# Mutating a helical minibinder against the Gp138 N-terminal domain

The surface covered by the binder spanned a largely nonpolar stretch of β-strands, the loops around it and a neighbouring helical patch. It belonged to a phage protein from Mesorhizobium, annotated as containing a Gp138 N-terminal domain. All structures and outcomes described here were predicted by a model, and none came from an experiment.

Target sequence: MSQSQLKASFDAAFAEGKELALKQTPIYSEVRNRLIESNDRFRSVLSAALSDNKAFAVVPAEVSIGTSVSFNNKVVLTVFPAKHGDTEYVVGVDDRLLAENAGMATDSILQKDLPGAVKLVGWYLGIISTGAQVSPDWPDEAVERK

Starting binder, 76 residues: SVEEYKELIKEAIETLKEIIKYIDENPVSFELKVLRDLIIFAIEEVDEEKTEEELELYLHSLRFLIDTARKMISNQ

Backbone model:
């Protein structure tokens, strides 16, 4: 290993150690804990709502701050808690759900609060359960979007 | 200081843009594609005027997104 390769390895490790220390600050912990709590609230409500529906399974996303829903053992929808302006959740649906003639890719949609996120997810899962094609107009009572 | 937070935020955003580029150029999980969209929304928040306290909170929210994305990428 050359001297320049050793310096690069040292610099990478130095940055990692610095990042680890910063993750232990009270502010970073507050951010992480808020997002985990928002995710836990969403997952709890969604799990209760789907408790009698065997077509869908609520599963943790790949990381603890996300929630996914599977249909036939395949993830079709994912929700992350957000901190973006006054929005609390991001909802994404697998664009294969919408089929190519839906016209629009499944862009993720911001939701202001827990009731909005749950309603949007219920709407998507209702569509998924039938296999029907979907108009690109997304429900949003507070926003003039289709 | 406000200036110090703004410089660190700029660096975090540059890192997040590199992560977005990686996600766009590679086969990744659906869940990571949704996280990519969240990252875009978070970067757009930089244009909102913030107090020093809000800048500190924003900086750490960006750092948490970097950490989350790196963990998901490492699991691909």

In the starting complex, the binder's second helix lay across the strands, with Phe30, Val34, Leu35, Leu38 and Phe41 facing a surface that included the target's Leu77, Thr78, Phe80 and Val90. The third helix set His60 and Phe64 against the target's Tyr28. A script chose the mutations, and each mutant was compared with the template, meaning the best design up to that point. Mutated positions always belong to the binder.

## L35T/H60Y

This mutant was expected to reduce affinity sharply. In helix 2, Leu35 had rested on the target's Phe80, which the shorter, more polar threonine hardly reached. In helix 3, Tyr60 kept the histidine's contacts with target Ile27 and Tyr28 and added Leu22 and Thr25. That broader contact may not have made up for looser packing along helix 2, where Glu31 and Val34 also left the target's Thr78.

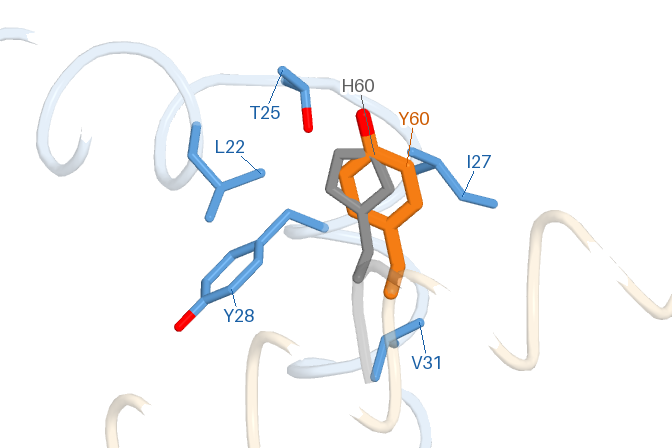
H60Y beside Leu22, Thr25, Ile27 and Tyr28, with the old side chain in gray, the new one in orange and target residues in blue. Each close-up shows one of several predicted models, with close polar atoms joined by dashes; the description keeps to bonds found in a majority of the models.

## E44Y/S61G

A large drop in affinity was predicted for E44Y/S61G, and the model could not place the binder with confidence. Glu44 had made no consistent contact with the target, and Ser61 had only grazed its Val31, so the contacts did not explain the result. Glycine's flexibility might have destabilized helix 3.

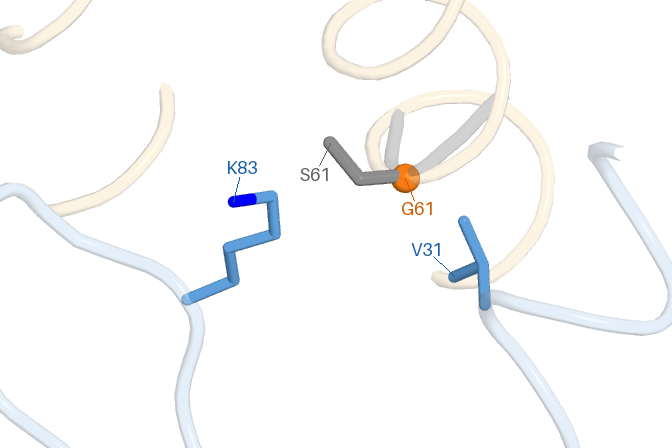
S61G near target Val31 and Lys83, with the mutant overlaid on the template's pose.

## D37R/E45T

Together, these helix 2 mutations were expected to reduce affinity greatly, and they yielded no reliable binding arrangement. Asp37 had hydrogen-bonded to the target's Ser108, including its backbone, while Glu45 had leaned on target His84. A long, positive arginine would be a poor substitute for a short hydrogen-bond acceptor, although threonine's weaker helix preference could also have mattered.

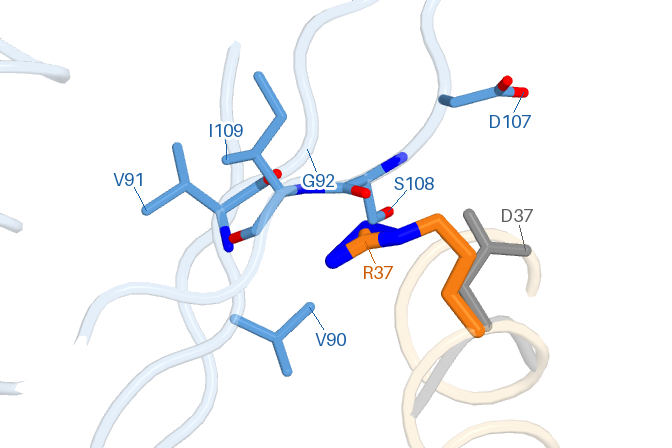
D37R near target Val90, Asp107 and Ser108, with the mutant overlaid on the template's pose.

## F30L/R63L

F30L/R63L was expected to enhance affinity and became the template. At the start of helix 2, Leu30 kept the phenylalanine's contacts with target Leu77, Val93 and Asp94, but exchanged Thr78 and Gly92 for Val75 and Val76. In helix 3, Arg63 had merely brushed the target's Leu22 and Tyr28, whereas leucine packed against both.

Helix 1 also joined in, with Leu8 on target Leu22 and Glu11 forming a salt bridge to target Lys18. Both leucines plausibly suited their nonpolar surroundings, but their contributions could not be separated.

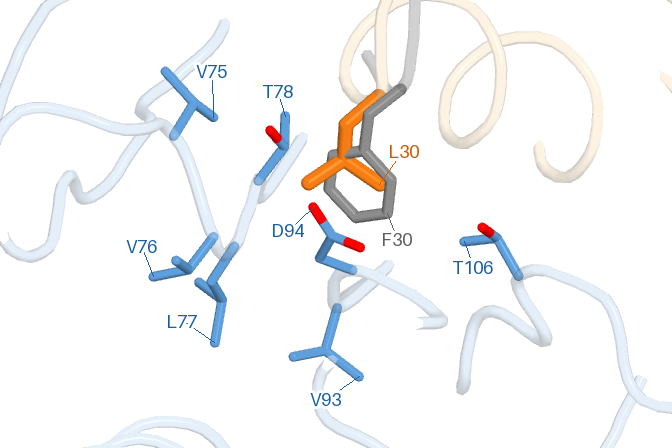
F30L among target Val75, Val76, Leu77, Val93 and Asp94.

## L30A/E45W

Predicted affinity fell steeply with L30A/E45W. Alanine lost the leucine's hold on the target strands around Val75, Leu77 and Val93. Trp45 lay against target His84 and Gly85, giving up the glutamate's hydrogen bond to the Gly85 backbone. The binder shifted, and its Glu31 left target Ala61 and Glu62, suggesting that Leu30 had helped anchor this end of the helix.

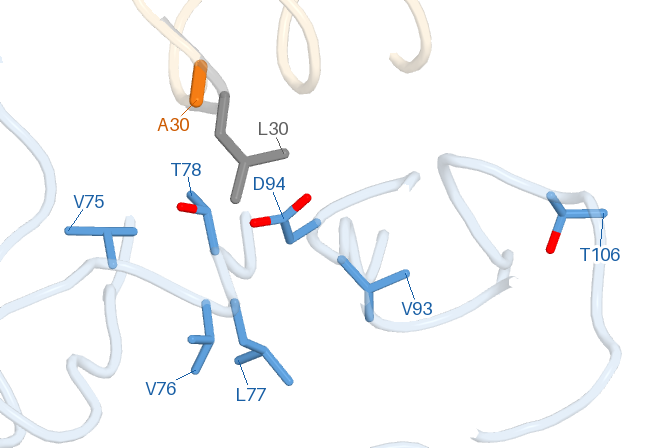
L30A facing target Val75, Leu77, Val93 and Asp94.

## V34N/L35V

The model pointed to much lower affinity for this pair and gave no dependable pose. Val34 had sat among the target's Thr78, Phe80, Val90 and Gly92, with Leu35 also on Phe80. Asparagine would bring an amide into a mostly nonpolar site, and valine would shorten the reach toward the ring. Both also favor helices less than the residues they replaced.

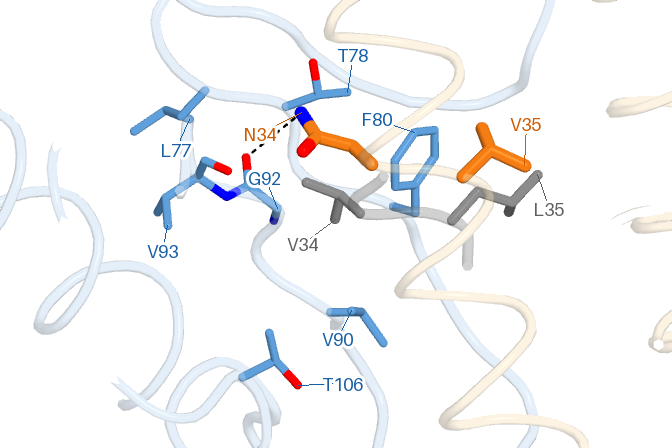
V34N/L35V near target Thr78, Phe80, Val90 and Gly92.

## E31L/I40F

These mutations were expected to reduce affinity substantially. Glu31 had hydrogen-bonded to the target's Ser68 and the backbone of Glu62, despite lying near the latter's negative charge. Leu31 gave up those bonds and packed on target Ala61, Thr78 and Phe80. Phe40, replacing an isoleucine without a regular partner, only skimmed target Lys146. The binder's Val34 and Asp37 also lost contacts, hinting that helix 2 sat less well.

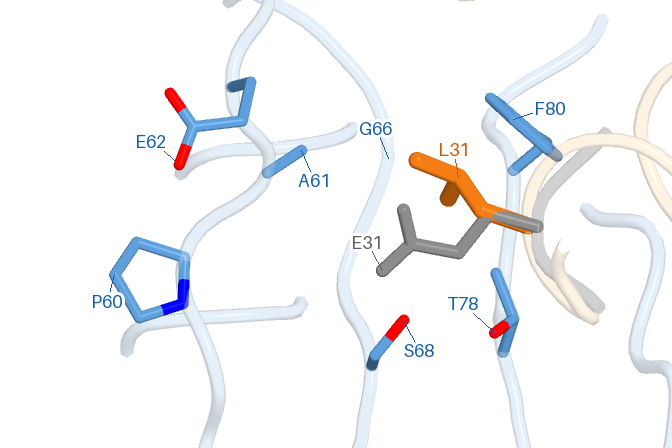
E31L beside target Ala61, Glu62, Ser68, Thr78 and Phe80.

## L8K/L30A

For L8K/L30A, the prediction was a severe loss of affinity, with no trustworthy placement on the target. Leu8 in helix 1 had packed on target Lys18 and Leu22, so lysine would put a positive charge near another. Alanine again removed most of the side chain at position 30. Its presence in L30A/E45W as well made it a likely contributor.

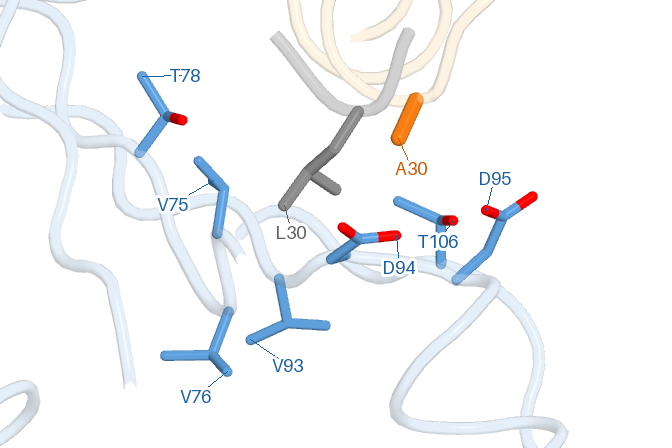
L30A near target Val75, Val76, Val93 and Asp94.

## E11W/V34A

Affinity was expected to be far lower with E11W/V34A. Trp11 traded the glutamate's salt bridge to target Lys18 for packing on Glu19. Ala34 still touched the target's Thr78 and Phe80 but no longer reached Val90 or Gly92, and the binder's Asp37 came away from target Ser108. An underfilled site at position 34, the missing charge pair or both could have been responsible.

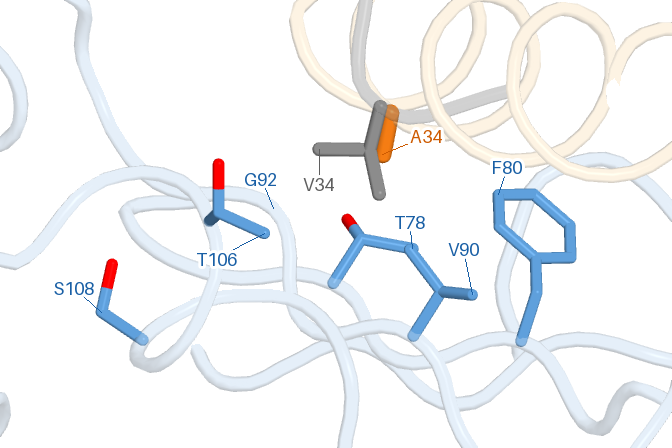
V34A facing target Thr78, Phe80, Val90 and Gly92.

## E31F/R70K

This combination was predicted to reduce affinity markedly. In helix 3, Lys70 preserved the arginine's salt bridge to target Glu19. Phe31 spread over the target's Ala61, Val63, Gly66, Thr78 and Phe80 but lacked the glutamate's hydrogen bonds. Nearby, Leu30 left target Val75 and Val34 left Thr78, as though the ring had found room at its neighbours' expense.

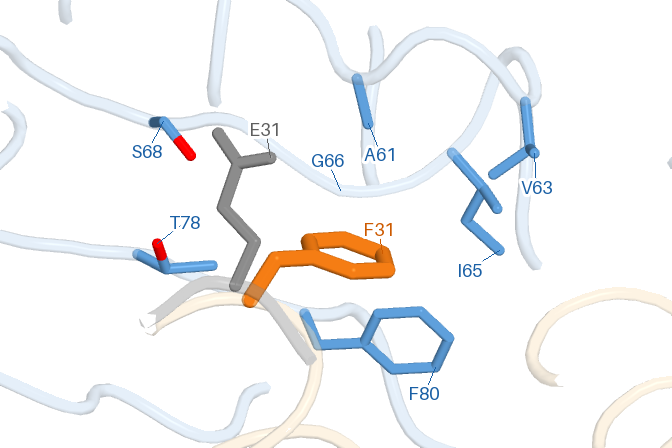
E31F among target Ala61, Val63, Gly66, Thr78 and Phe80.

## K33H/V34A

A pronounced fall in affinity was expected from these adjacent mutations. His33 packed on the target's Thr106, which lysine had scarcely touched, but Ala34 retained only Phe80 of the valine's partners. The binder's Asp37 again lost its bond to the target's Ser108 backbone. Alongside E11W/V34A, this suggested that alanine was too small to seat the middle of helix 2.

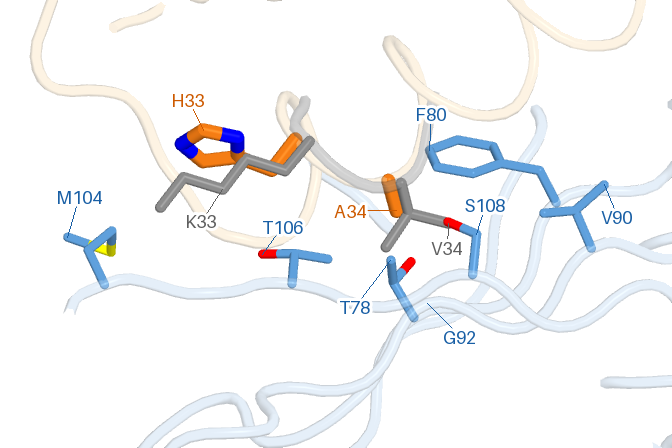
K33H/V34A near target Thr78, Phe80, Val90 and Thr106.

## L63I/D67L

L63I/D67L was expected to leave affinity about the same, so the template was retained. Ile63 kept the leucine's packing on target Leu22 and Tyr28 and added Glu19. Leu67 gave up the aspartate's salt bridge to target Lys23 but packed on that residue and Tyr28. Nonpolar contact may have offset the lost charge pair on this side of helix 3.

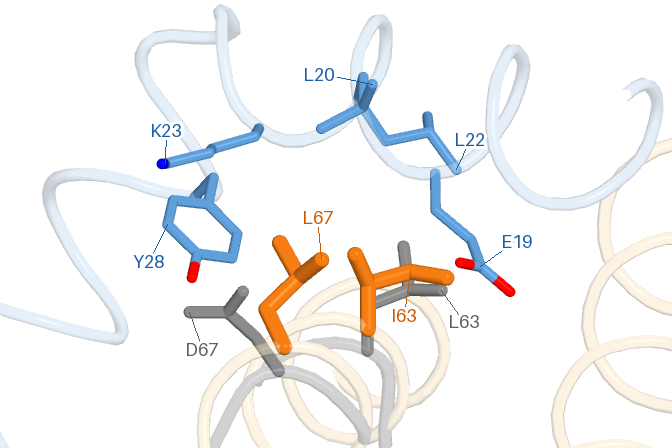
L63I/D67L against target Glu19, Leu22, Lys23 and Tyr28.

## L30Y/K33S

The expected effect of L30Y/K33S was a large reduction in affinity. Tyr30 left target Val75 and Val76, packed on Leu77, Thr78 and Gly92, and hydrogen-bonded to the backbone from Gly92 to Asp94. Ser33 lost the lysine's faint touch on target Thr106. Despite the new bonds, Val34 slipped off target Thr78 and Val90. Since the starting design had accommodated phenylalanine at 30, the added hydroxyl or the helix-weakening serine may have mattered more than the ring.

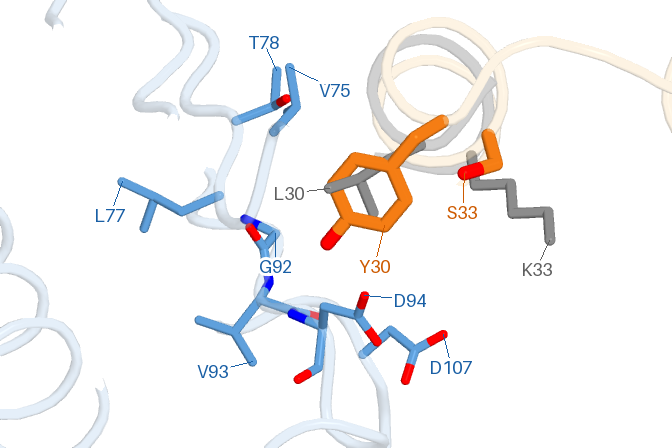
L30Y/K33S near target Leu77, Thr78, Gly92, Val93 and Asp94.

## E11S/E31F

Here the model predicted a major loss of affinity. Ser11 could not maintain the salt bridge to target Lys18. Phe31 took up the same contacts as in E31F/R70K, again replacing the glutamate's hydrogen bonds while Leu30 lost target Val75. The repetition strengthened the case against the ring, although the missing salt bridge could have contributed.

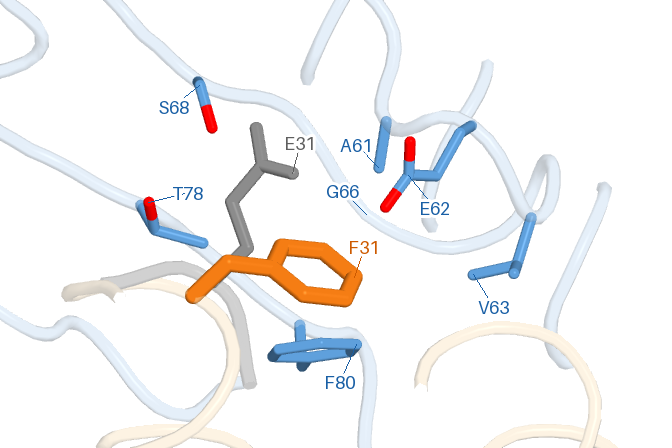
E31F beside target Ala61, Glu62, Val63, Ser68 and Phe80.

## V34F/L65E

V34F/L65E was expected to reduce affinity considerably. Phe34 lost target Val90 and extended to Leu77, Val93, Asp94 and Thr106, while Leu30 lost its contacts from Val75 to Leu77. The ring appeared to compete with the leucine for the same space. Glu65 in helix 3 just brushed target His84. It replaced a leucine with no lasting target contact, so it might instead have disturbed the binder's own packing.

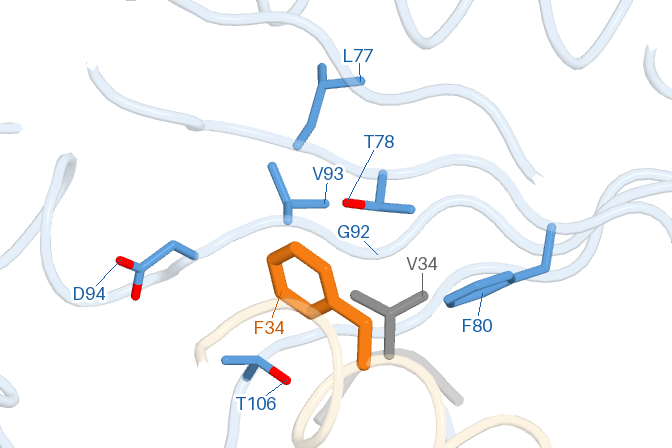
V34F among target Leu77, Thr78, Phe80, Val93 and Asp94.

## E31R/F64W

With E31R/F64W, computed affinity declined heavily. Arg31 kept a hydrogen bond to target Ser68 and packed on Ala61 and Thr78, but lost touch with Glu62 despite their opposite charges. Trp64 met the same target residues as phenylalanine: Tyr28, Arg32, Leu35 and Ile65. Further along helix 3, Thr68 left target Val63 and Met72 left Glu62. Either larger side chain could have hindered a close fit.

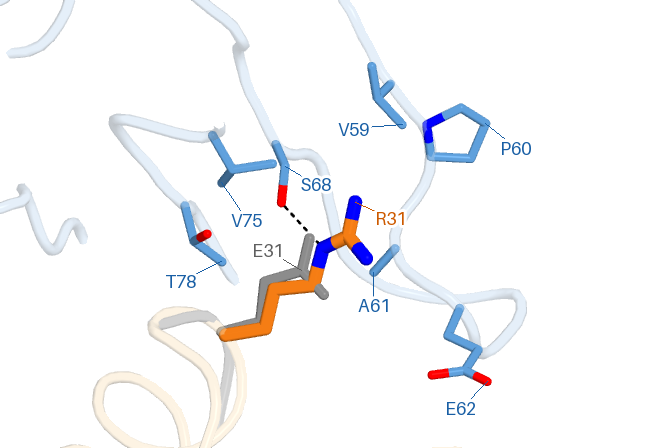
E31R near target Ala61, Glu62, Ser68 and Thr78.

## E31P/F64V

This pair was expected to enhance affinity, and it replaced F30L/R63L as the template while keeping both leucines. Pro31 packed on target Ala61, Glu62 and Thr78, shedding the glutamate's hydrogen bonds along with its like-charge clash with Glu62. Proline is compact and often suits the first turn of a helix, which may explain why it fitted where larger replacements had not.

Val64 stayed on the target's Tyr28 and Arg32 but no longer reached its Leu35 or Ile65, and the binder's Lys71 came near the similarly charged Arg32. Neither mutation was tested alone, so the gain belonged to the pair.

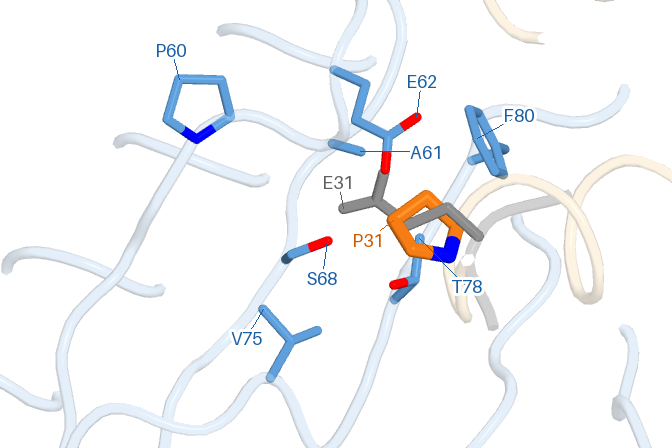
E31P against target Ala61, Glu62 and Thr78.

## L35M/H60Y

No appreciable change in affinity was expected from L35M/H60Y, and it was not carried forward. Met35 maintained the leucine's packing on target Phe80. Tyr60 traded the histidine's hydrogen bond to target Thr25 for packing on Thr25 and Leu22, while keeping Ile27 and Tyr28. This pointed to threonine as the likelier problem in L35T/H60Y, although the templates differed.

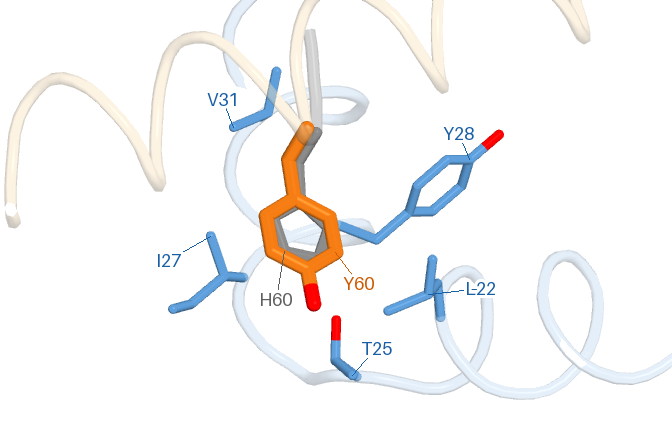
H60Y beside target Leu22, Thr25, Ile27 and Tyr28.

## P31W/R36T

These mutations were predicted to reduce affinity by a wide margin. Trp31 left target Glu62, reached Phe80 and hydrogen-bonded to Ser68, while Thr36 lost the arginine's bond to the backbone of target Ala105. The binder's Ser29 also lost its bond to target Glu62, and Val34 left Thr78 and Val90. Bulk at position 31 again seemed to unseat nearby residues, though R36T may have added to the loss.

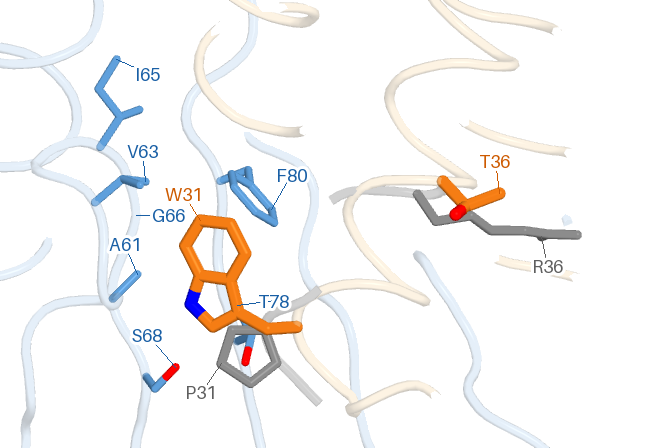
P31W/R36T near target Ala61, Ser68, Thr78 and Phe80.

## The resulting design

The best design carried F30L/E31P/R63L/F64V. It was expected to have higher affinity than the starting binder, and its interface was predicted with confidence.

Final binder: SVEEYKELIKEAIETLKEIIKYIDENPVSLPLKVLRDLIIFAIEEVDEEKTEEELELYLHSLLVLIDTARKMISNQ

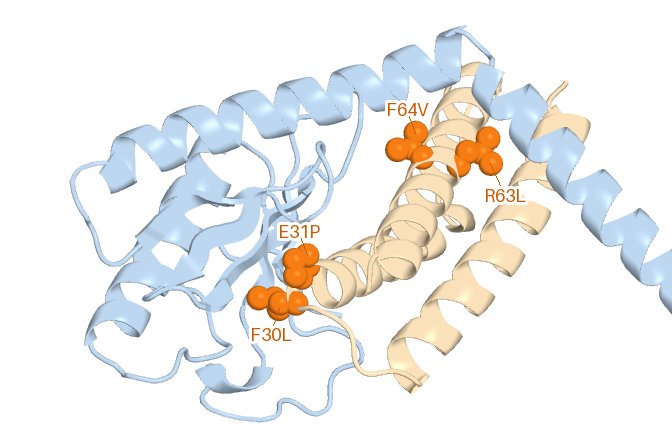
The final complex, with the target in pale blue, the binder in pale orange and the side chains that differ from the start as orange spheres.

## What the predictions favored at this surface

The predictions favored closely sized nonpolar side chains along helix 2, although every preference was inferred from paired mutations. Leucine at 30 fitted among target Val75, Leu77 and Val93, compact proline at 31 beside Ala61 and Glu62, and valine at 34 between Thr78, Phe80 and Val90. Leucine or methionine at 35 reached the target's Phe80. The binder's Leu38 and Phe41, never varied, continued this face, and its Asp37 supplied hydrogen bonds to the target's Asp107–Ser108 loop.

Helix 3 appeared more accommodating around the target's Leu22 and Tyr28. It accepted histidine or tyrosine at 60, leucine or isoleucine at 63, valine or phenylalanine at 64, and aspartate or leucine at 67. At the edge, the binder's Glu11 and Arg70 paired with target Lys18 and Glu19.

The predictions argued against alanine or tyrosine at 30, bulky replacements at 31, and smaller, polar or aromatic residues at 34. Short branched residues at 35 and arginine at 37 also appeared only in mutants with much lower predicted affinity. Extra contacts from a large side chain often came with lost contacts next door, so the favored residues were those that filled their own site and left their neighbours seated.